The target is a transposase IS111A/IS1328/IS1533 N-terminal domain-containing protein from Campylobacteraceae.

Target sequence: MDEILLKNSIILKKSQSVNLNELFKTRSYSCMLGVDLSSKNVIVFYRDAKSRFISKDALRLEEMSKVVIKQSGRVVKEKLFFYNSEICSKALNLLKQSGWKCFFVM

Starting minibinder: NIILFKIMIVESKMDKIVRQLSKLVGELQEAQRKHREDPGNIKYPIKIKIIQAQIRPLLKKLSKLSKEADRLKAEYSRLYN

Predicted starting complex, target first:
């Protein structure tokens, strides 16, 4: 995850992994909470899955992020999503409208 | 009040690294922008890799200092809270 962040010019001065399996039955998502160089709270999701990312997945991602953010007690300023699959344009638009910055990873 | 002094020193070192990283990230973003504007110019991919190589050791040093600061803050809390 750190190299993926660096390749996209994203630097976290502090970060911690979030165990999504305790909250959600997911095998494809990784989550981190972090602080950037401007001291803003950031949440990062990485989806490692071959299946196409569709609108249902975008709704699930938003729901997971809301639960994690609420439990963290943080005021999160940035939501970052990294994916390595095809993505439906409708799903991508839903994420962008919800304030996500989305990054395709080879 | 030796622990608070040690915390202050570690946090001062971290602030210096954060400023160095902020400058390098700005340079990285500019090099990436120039590469997008001129994709055939090989100097920009080279410059990007050089800047990333400068960032990596600073991130490692920052992580170590952050862990040390956390350790000292925990020690302070045990003794005075």
């Amino acid at each position: 995850m750190d190299e993926i962040l660096l390749k996209n010019s994203i630097i976290l001065k502090k970060s911690q992994s979030v165990n999504l399996n305790e909250l959600f039955k997911t095998r494809s998502y990784s989550c981190m909470l972090g602080v950037d160089l401007s001291s803003k709270n950031v949440i990062v999701f990485y989806r490692d899955a071959k299946s196409r990312f569709i609108s249902k997945d975008a709704l699930r991602l938003e729901e997971m992020s809301k639960v994690v953010i609420k439990q963290s007690g943080r005021v999160v300023k940035e939501k970052l999503f990294f994916y390595n699959s095809e993505i439906c344009s409708k799903a991508l638009n839903l994420l962008k409208q919800s304030g996500w910055k989305c990054f395709f990873v080879m | 009040n030796i622990i608070l002094f040690k915390i202050m020193i570690v946090e001062s070192k971290m602030d210096k690294i954060v400023r160095q990283l902020s400058k390098l990230v700005g340079e990285l973003q500019e090099a990436q922008r120039k590469h997008r504007e001129d994709p055939g110019n090989i100097k920009y991919p080279i410059k990007i890799k050089i800047i990333q190589a400068q960032i990596r050791p600073l991130l490692k040093k920052l992580s170590k200092l952050s862990k040390e600061a956390d350790r000292l803050k925990a020690e302070y809390s045990r003794l005075y809270n």

All structures and binding outcomes here are computed predictions, not measurements.

The first candidate, S66N on the binder's second helix, is likely a better binder than the starting design. The serine only grazes target K14, whereas the asparagine packs against it and hydrogen bonds to the backbone of target K13. The longer polar side chain probably helps by reaching the edge of this target strand. S66N becomes the baseline.

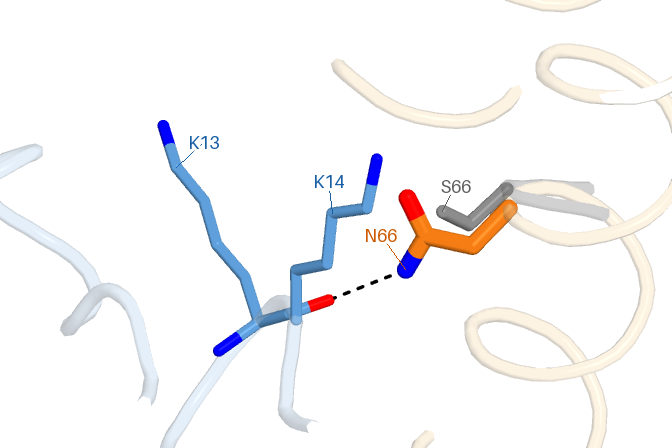
S66N beside target K13 and K14, with the old side chain in gray, the new one in orange and target residues in blue. Only one of the repeated predictions is pictured each time, with dashes for its possible hydrogen bonds; the text counts only contacts that most of the models share.

With Q52M, also on the second helix, predicted engagement with the target intensifies. The glutamine rests on target L6, and the methionine touches both L6 and K7. Binder L21 and I55 also pick up target I11, while binder R56 loses target L6. A nonpolar side chain plausibly suits the leucine better than an amide does. Q52M is carried forward.

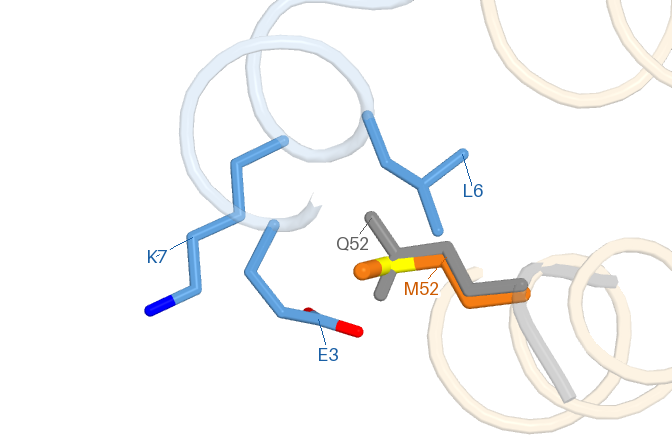
Q52M with target E3, L6 and K7.

Predicted binding after L59I is about the same. Both isomers pack against target I11 from the second helix, so the branching seems to matter little, although binder N66 stops packing on target K14. The baseline keeps its leucine.

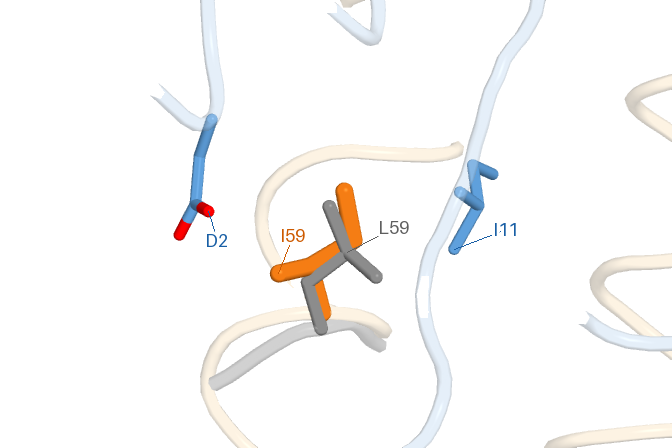
L59I with target D2 and I11.

The D70Y candidate falls far short of the baseline in the predictions. Toward the end of the second helix, the aspartate forms a salt bridge with target K14, but the tyrosine finds no lasting contact. Several distant contacts rearrange too, so losing the charge pair may unsettle the whole pose. The aspartate stays.

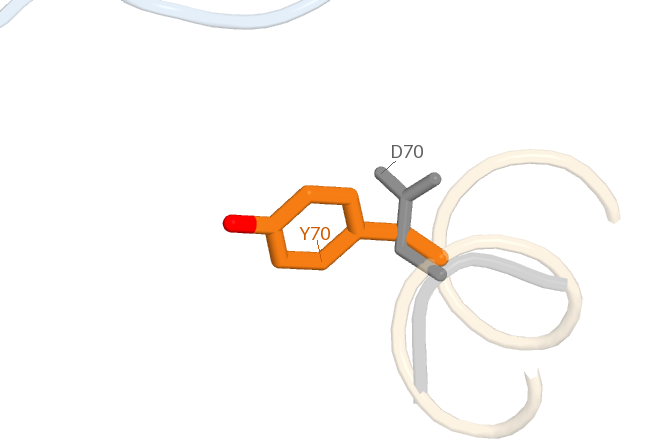
D70Y, with the previous binder superimposed on the new pose.

N66M strongly disfavors modelled binding. The methionine lies against target K13 and K14, but its side chain cannot make the asparagine's hydrogen bond to the K13 backbone. The salt bridge from binder D70 also disappears, as do two contacts with target I11. Packing alone appears to be a poor substitute for polar pairing here, and N66 is retained.

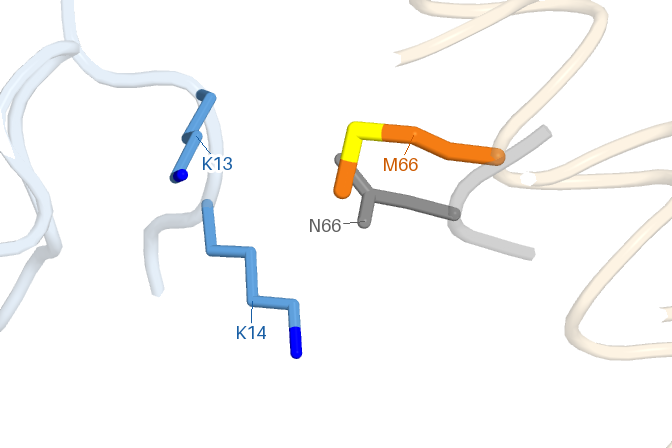
N66M with target K13 and K14.

D70N is expected to weaken the complex. The asparagine gives up the salt bridge to target K14 and instead hydrogen bonds to the backbone of target S15, while binder L21, L28 and Q32 each lose a contact. Since the amide is nearly the same size as aspartate, this result and the tyrosine's together suggest that the negative charge matters. D70 remains.

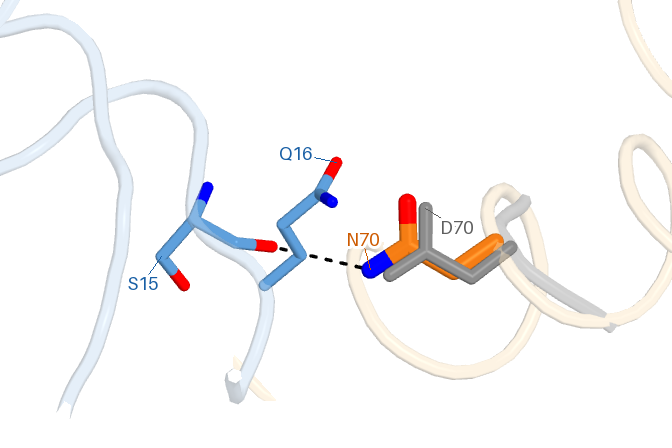
D70N with target S15 and Q16, the previous binder overlaid on the new pose.

On the first helix, Q29L likely makes a poorer binder than the baseline. The glutamine packs against target S9, which the leucine hardly reaches. Binder Q32 also shifts its hydrogen bond from the backbone of target K7 to S9. A polar side chain may simply be the better neighbor for this loop serine, and the glutamine is kept.

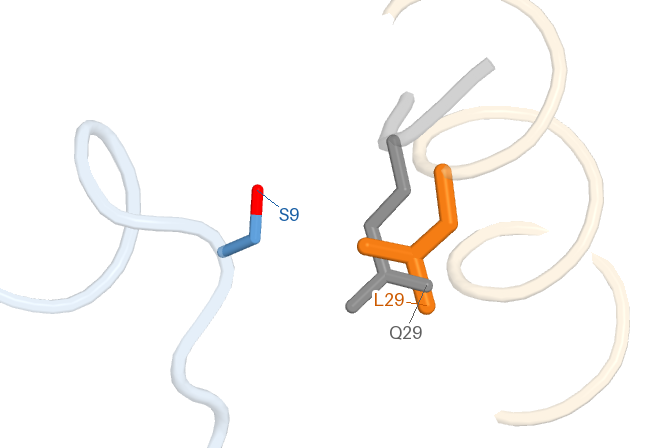
Q29L next to target S9.

Modelled engagement fades with I55L. From the second helix, the isoleucine bridges target L6 and I11, while the leucine touches only L6. The two are equally large and similarly greasy, so shape is the likely cause: isoleucine's branch near the backbone seems to place it against both partners. The baseline is unchanged.

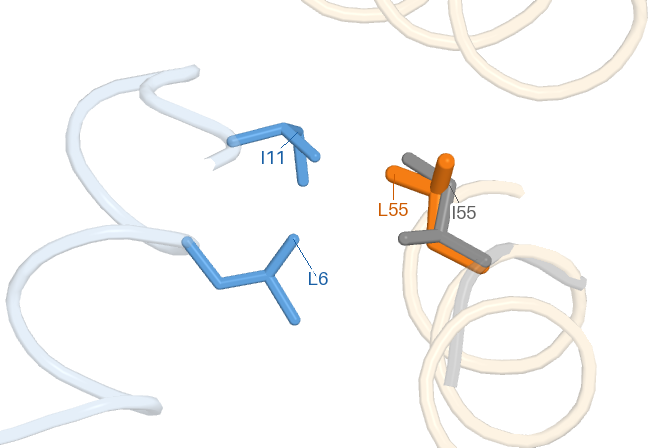
I55L with target L6 and I11.

Binding after V25K, on the first helix, is predicted to be stronger. The valine contacts only target I11, whereas the lysine spans I11 and L37, though binder L59 loses its own contact with I11. No salt bridge appears. The lysine probably lays its carbon chain across the two hydrophobic residues and leaves its charged tip in water. V25K joins the baseline.

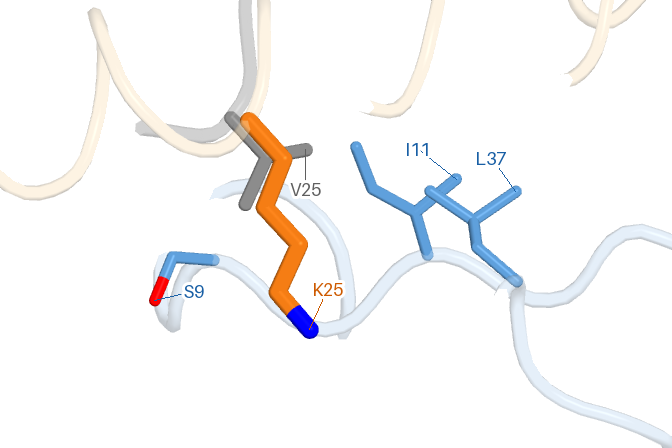
V25K with target S9, I11 and L37.

The K25F candidate underperforms this new baseline in the model. The ring keeps target I11 and L37 and adds S9, but other contacts suffer: binder L28 leaves target S9, Q32 loses the target K7 backbone, and D70 loses its salt bridge. A rigid, bulky group may force the binder to sit differently. The lysine stays.

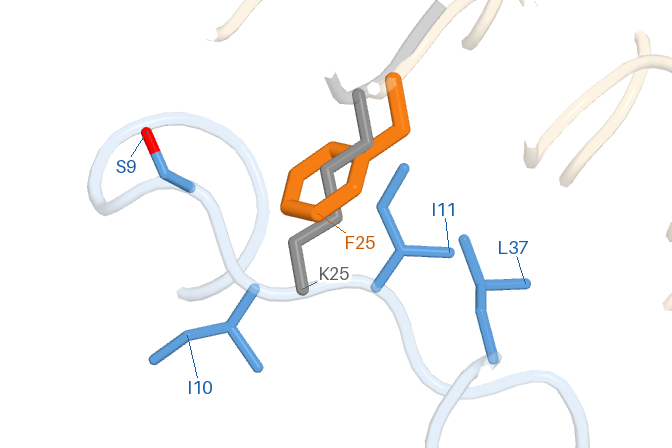
K25F with target S9, I10, I11 and L37.

M52A has a roughly neutral influence on predicted binding. The alanine still touches target L6 but no longer reaches K7, so that extra contact appears dispensable. The earlier gain from Q52M may therefore owe more to removing the amide than to methionine's length. With no clear advantage for alanine, M52 is kept.

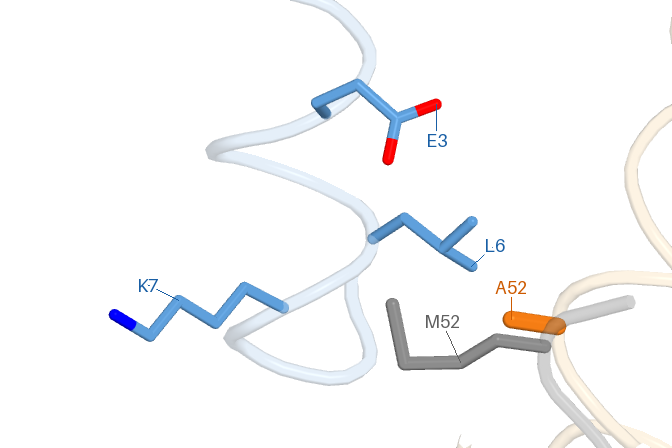
M52A with target E3, L6 and K7.

I55Y is expected to weaken the complex greatly. The tyrosine packs on target L6 and I11 just as the isoleucine does, and the only other change is a new hydrogen bond from binder Q32 to target S9. These contacts do not explain the drop, though a large ring with a hydroxyl may fit badly between two aliphatic residues. I55 is retained.

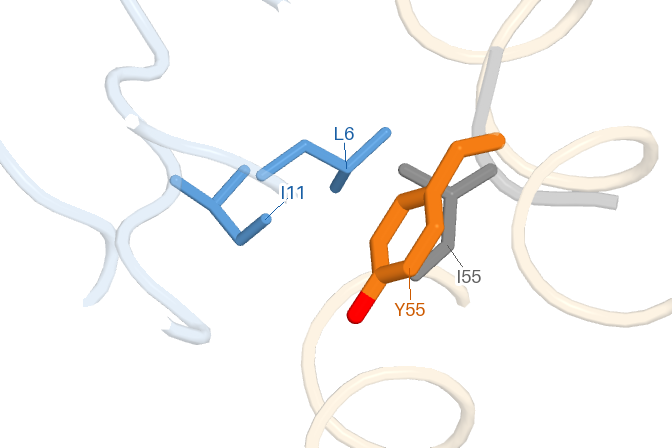
I55Y with target L6 and I11.

M52W likely gives a poorer binder than the baseline. Tryptophan touches the same target residues as methionine, L6 and K7, but binder Q32 trades its hydrogen bond to the K7 backbone for one to target S9. Given that alanine is tolerated, excess bulk against the target's helix is a reasonable explanation. The methionine remains.

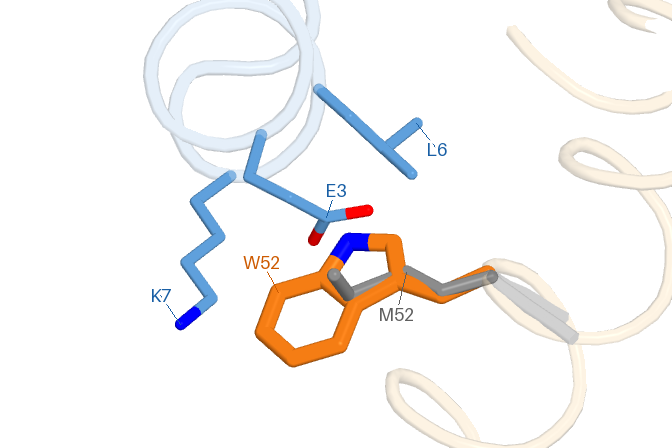
M52W with target E3, L6 and K7.

With K25Q, predicted engagement holds steady. The glutamine preserves the packing on target I11 and L37 and adds a hydrogen bond to the backbone of target S9, with no evident benefit. This suggests that the position needs a long, flexible side chain more than it needs a positive charge. The baseline keeps K25.

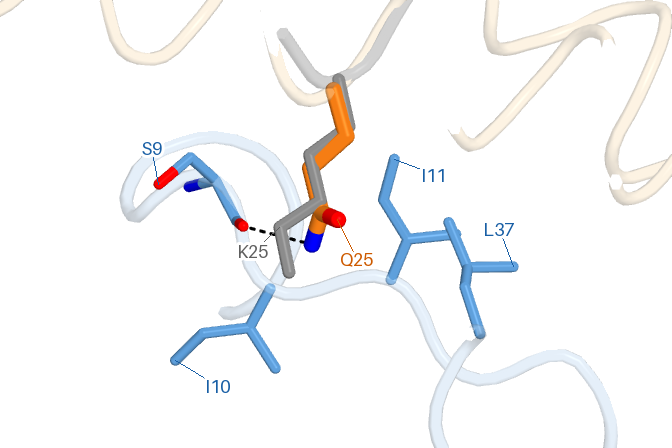
K25Q with target S9, I10, I11 and L37.

Computed binding after S22I, on the first helix, is essentially the same. The serine just brushes target L37, and the isoleucine packs against it properly. Binder L21 and K25 already contact that leucine, which may be why another partner adds so little. The mutation is not carried forward.

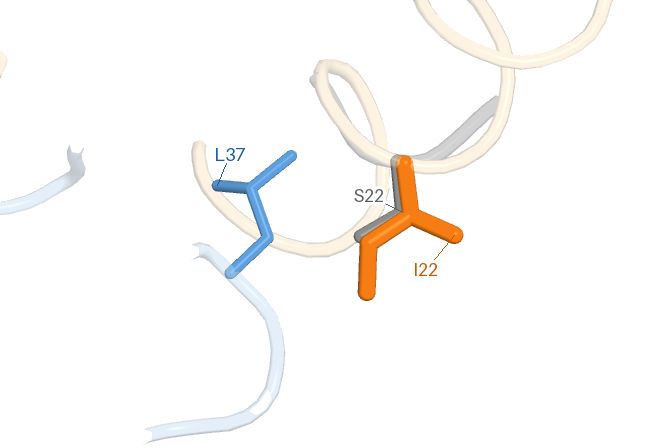
S22I next to target L37.

The L28A candidate is predicted to do worse than the baseline. The leucine reaches from the first helix to target S9, while the alanine has no stable contact. Binder M52 and Q32 both lose target K7, with Q32 turning to S9. The leucine's volume probably helps seat this end of the interface, so it stays.

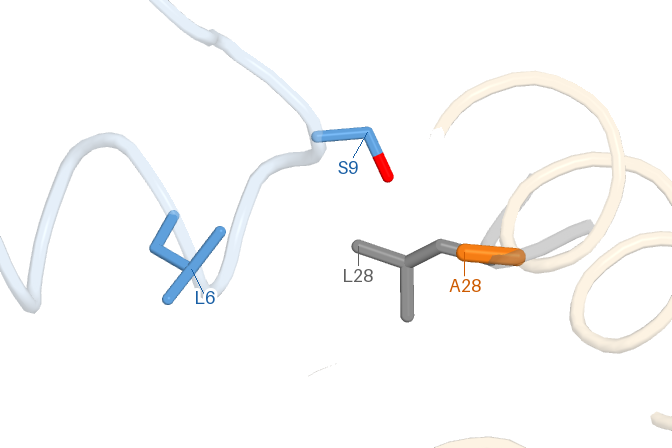
L28A with target L6 and S9.

R56H, on the second helix, disfavors predicted binding. The arginine forms a salt bridge with target E3, whereas the histidine only skims E3 and L6. Binder V18 gains target L37, but binder L28 loses target S9. Histidine is shorter and mostly uncharged at neutral pH, so it is probably a poor partner for the glutamate. R56 is kept.

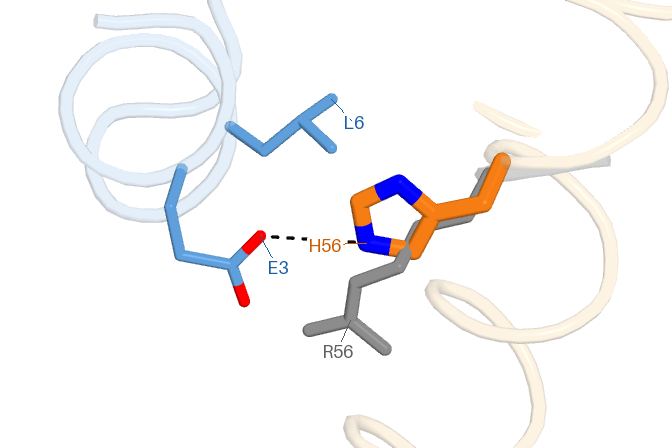
R56H with target E3 and L6.

The best design overall combines V25K, Q52M and S66N. It is predicted to bind far better than the starting design, and its interface is modelled with confidence.

Final sequence: NIILFKIMIVESKMDKIVRQLSKLKGELQEAQRKHREDPGNIKYPIKIKIIMAQIRPLLKKLSKLNKEADRLKAEYSRLYN

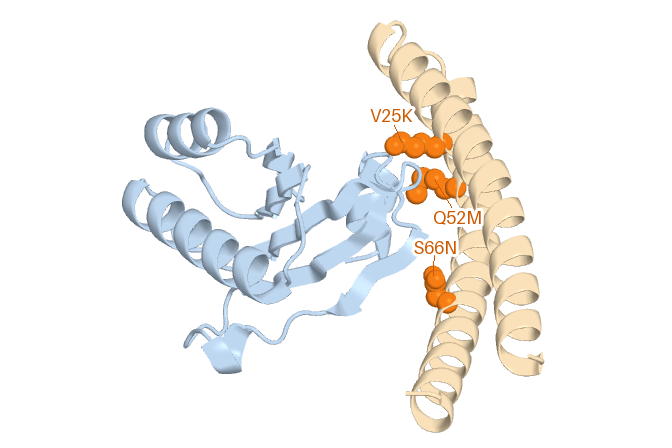
The final complex, with the target in pale blue, the binder in pale orange and the side chains changed from the start as orange spheres.

Against this target, the predictions favor a well-fitted aliphatic center flanked by charge pairs. Binder position 55 does best as isoleucine, bridging target L6 and I11. Position 52, also against L6, suits a small or flexible nonpolar residue such as alanine or methionine. Position 25 favors a long, flexible side chain, lysine or glutamine, lying across target I11 and L37. Position 59 accepts leucine or isoleucine, and extra hydrophobic contact at 22 brings no clear gain.

Around that center, the predictions favor arginine at binder 56 for target E3, aspartate at 70 for target K14, and asparagine at 66 for the backbone of target K13. Binder L28 and Q29 are worth keeping against target S9. Binder Q32 bonds to the target K7 backbone, L21 contacts target L37, and V18 and L62 contact target K13, although none of these four was mutated.

The changes to avoid, going by the predictions, are aromatic rings at 25, 52 and 55, leucine at 55, removing the charge at 56 or 70, replacing the amide at 29 or 66 with a hydrophobic side chain, and trimming 28 to alanine.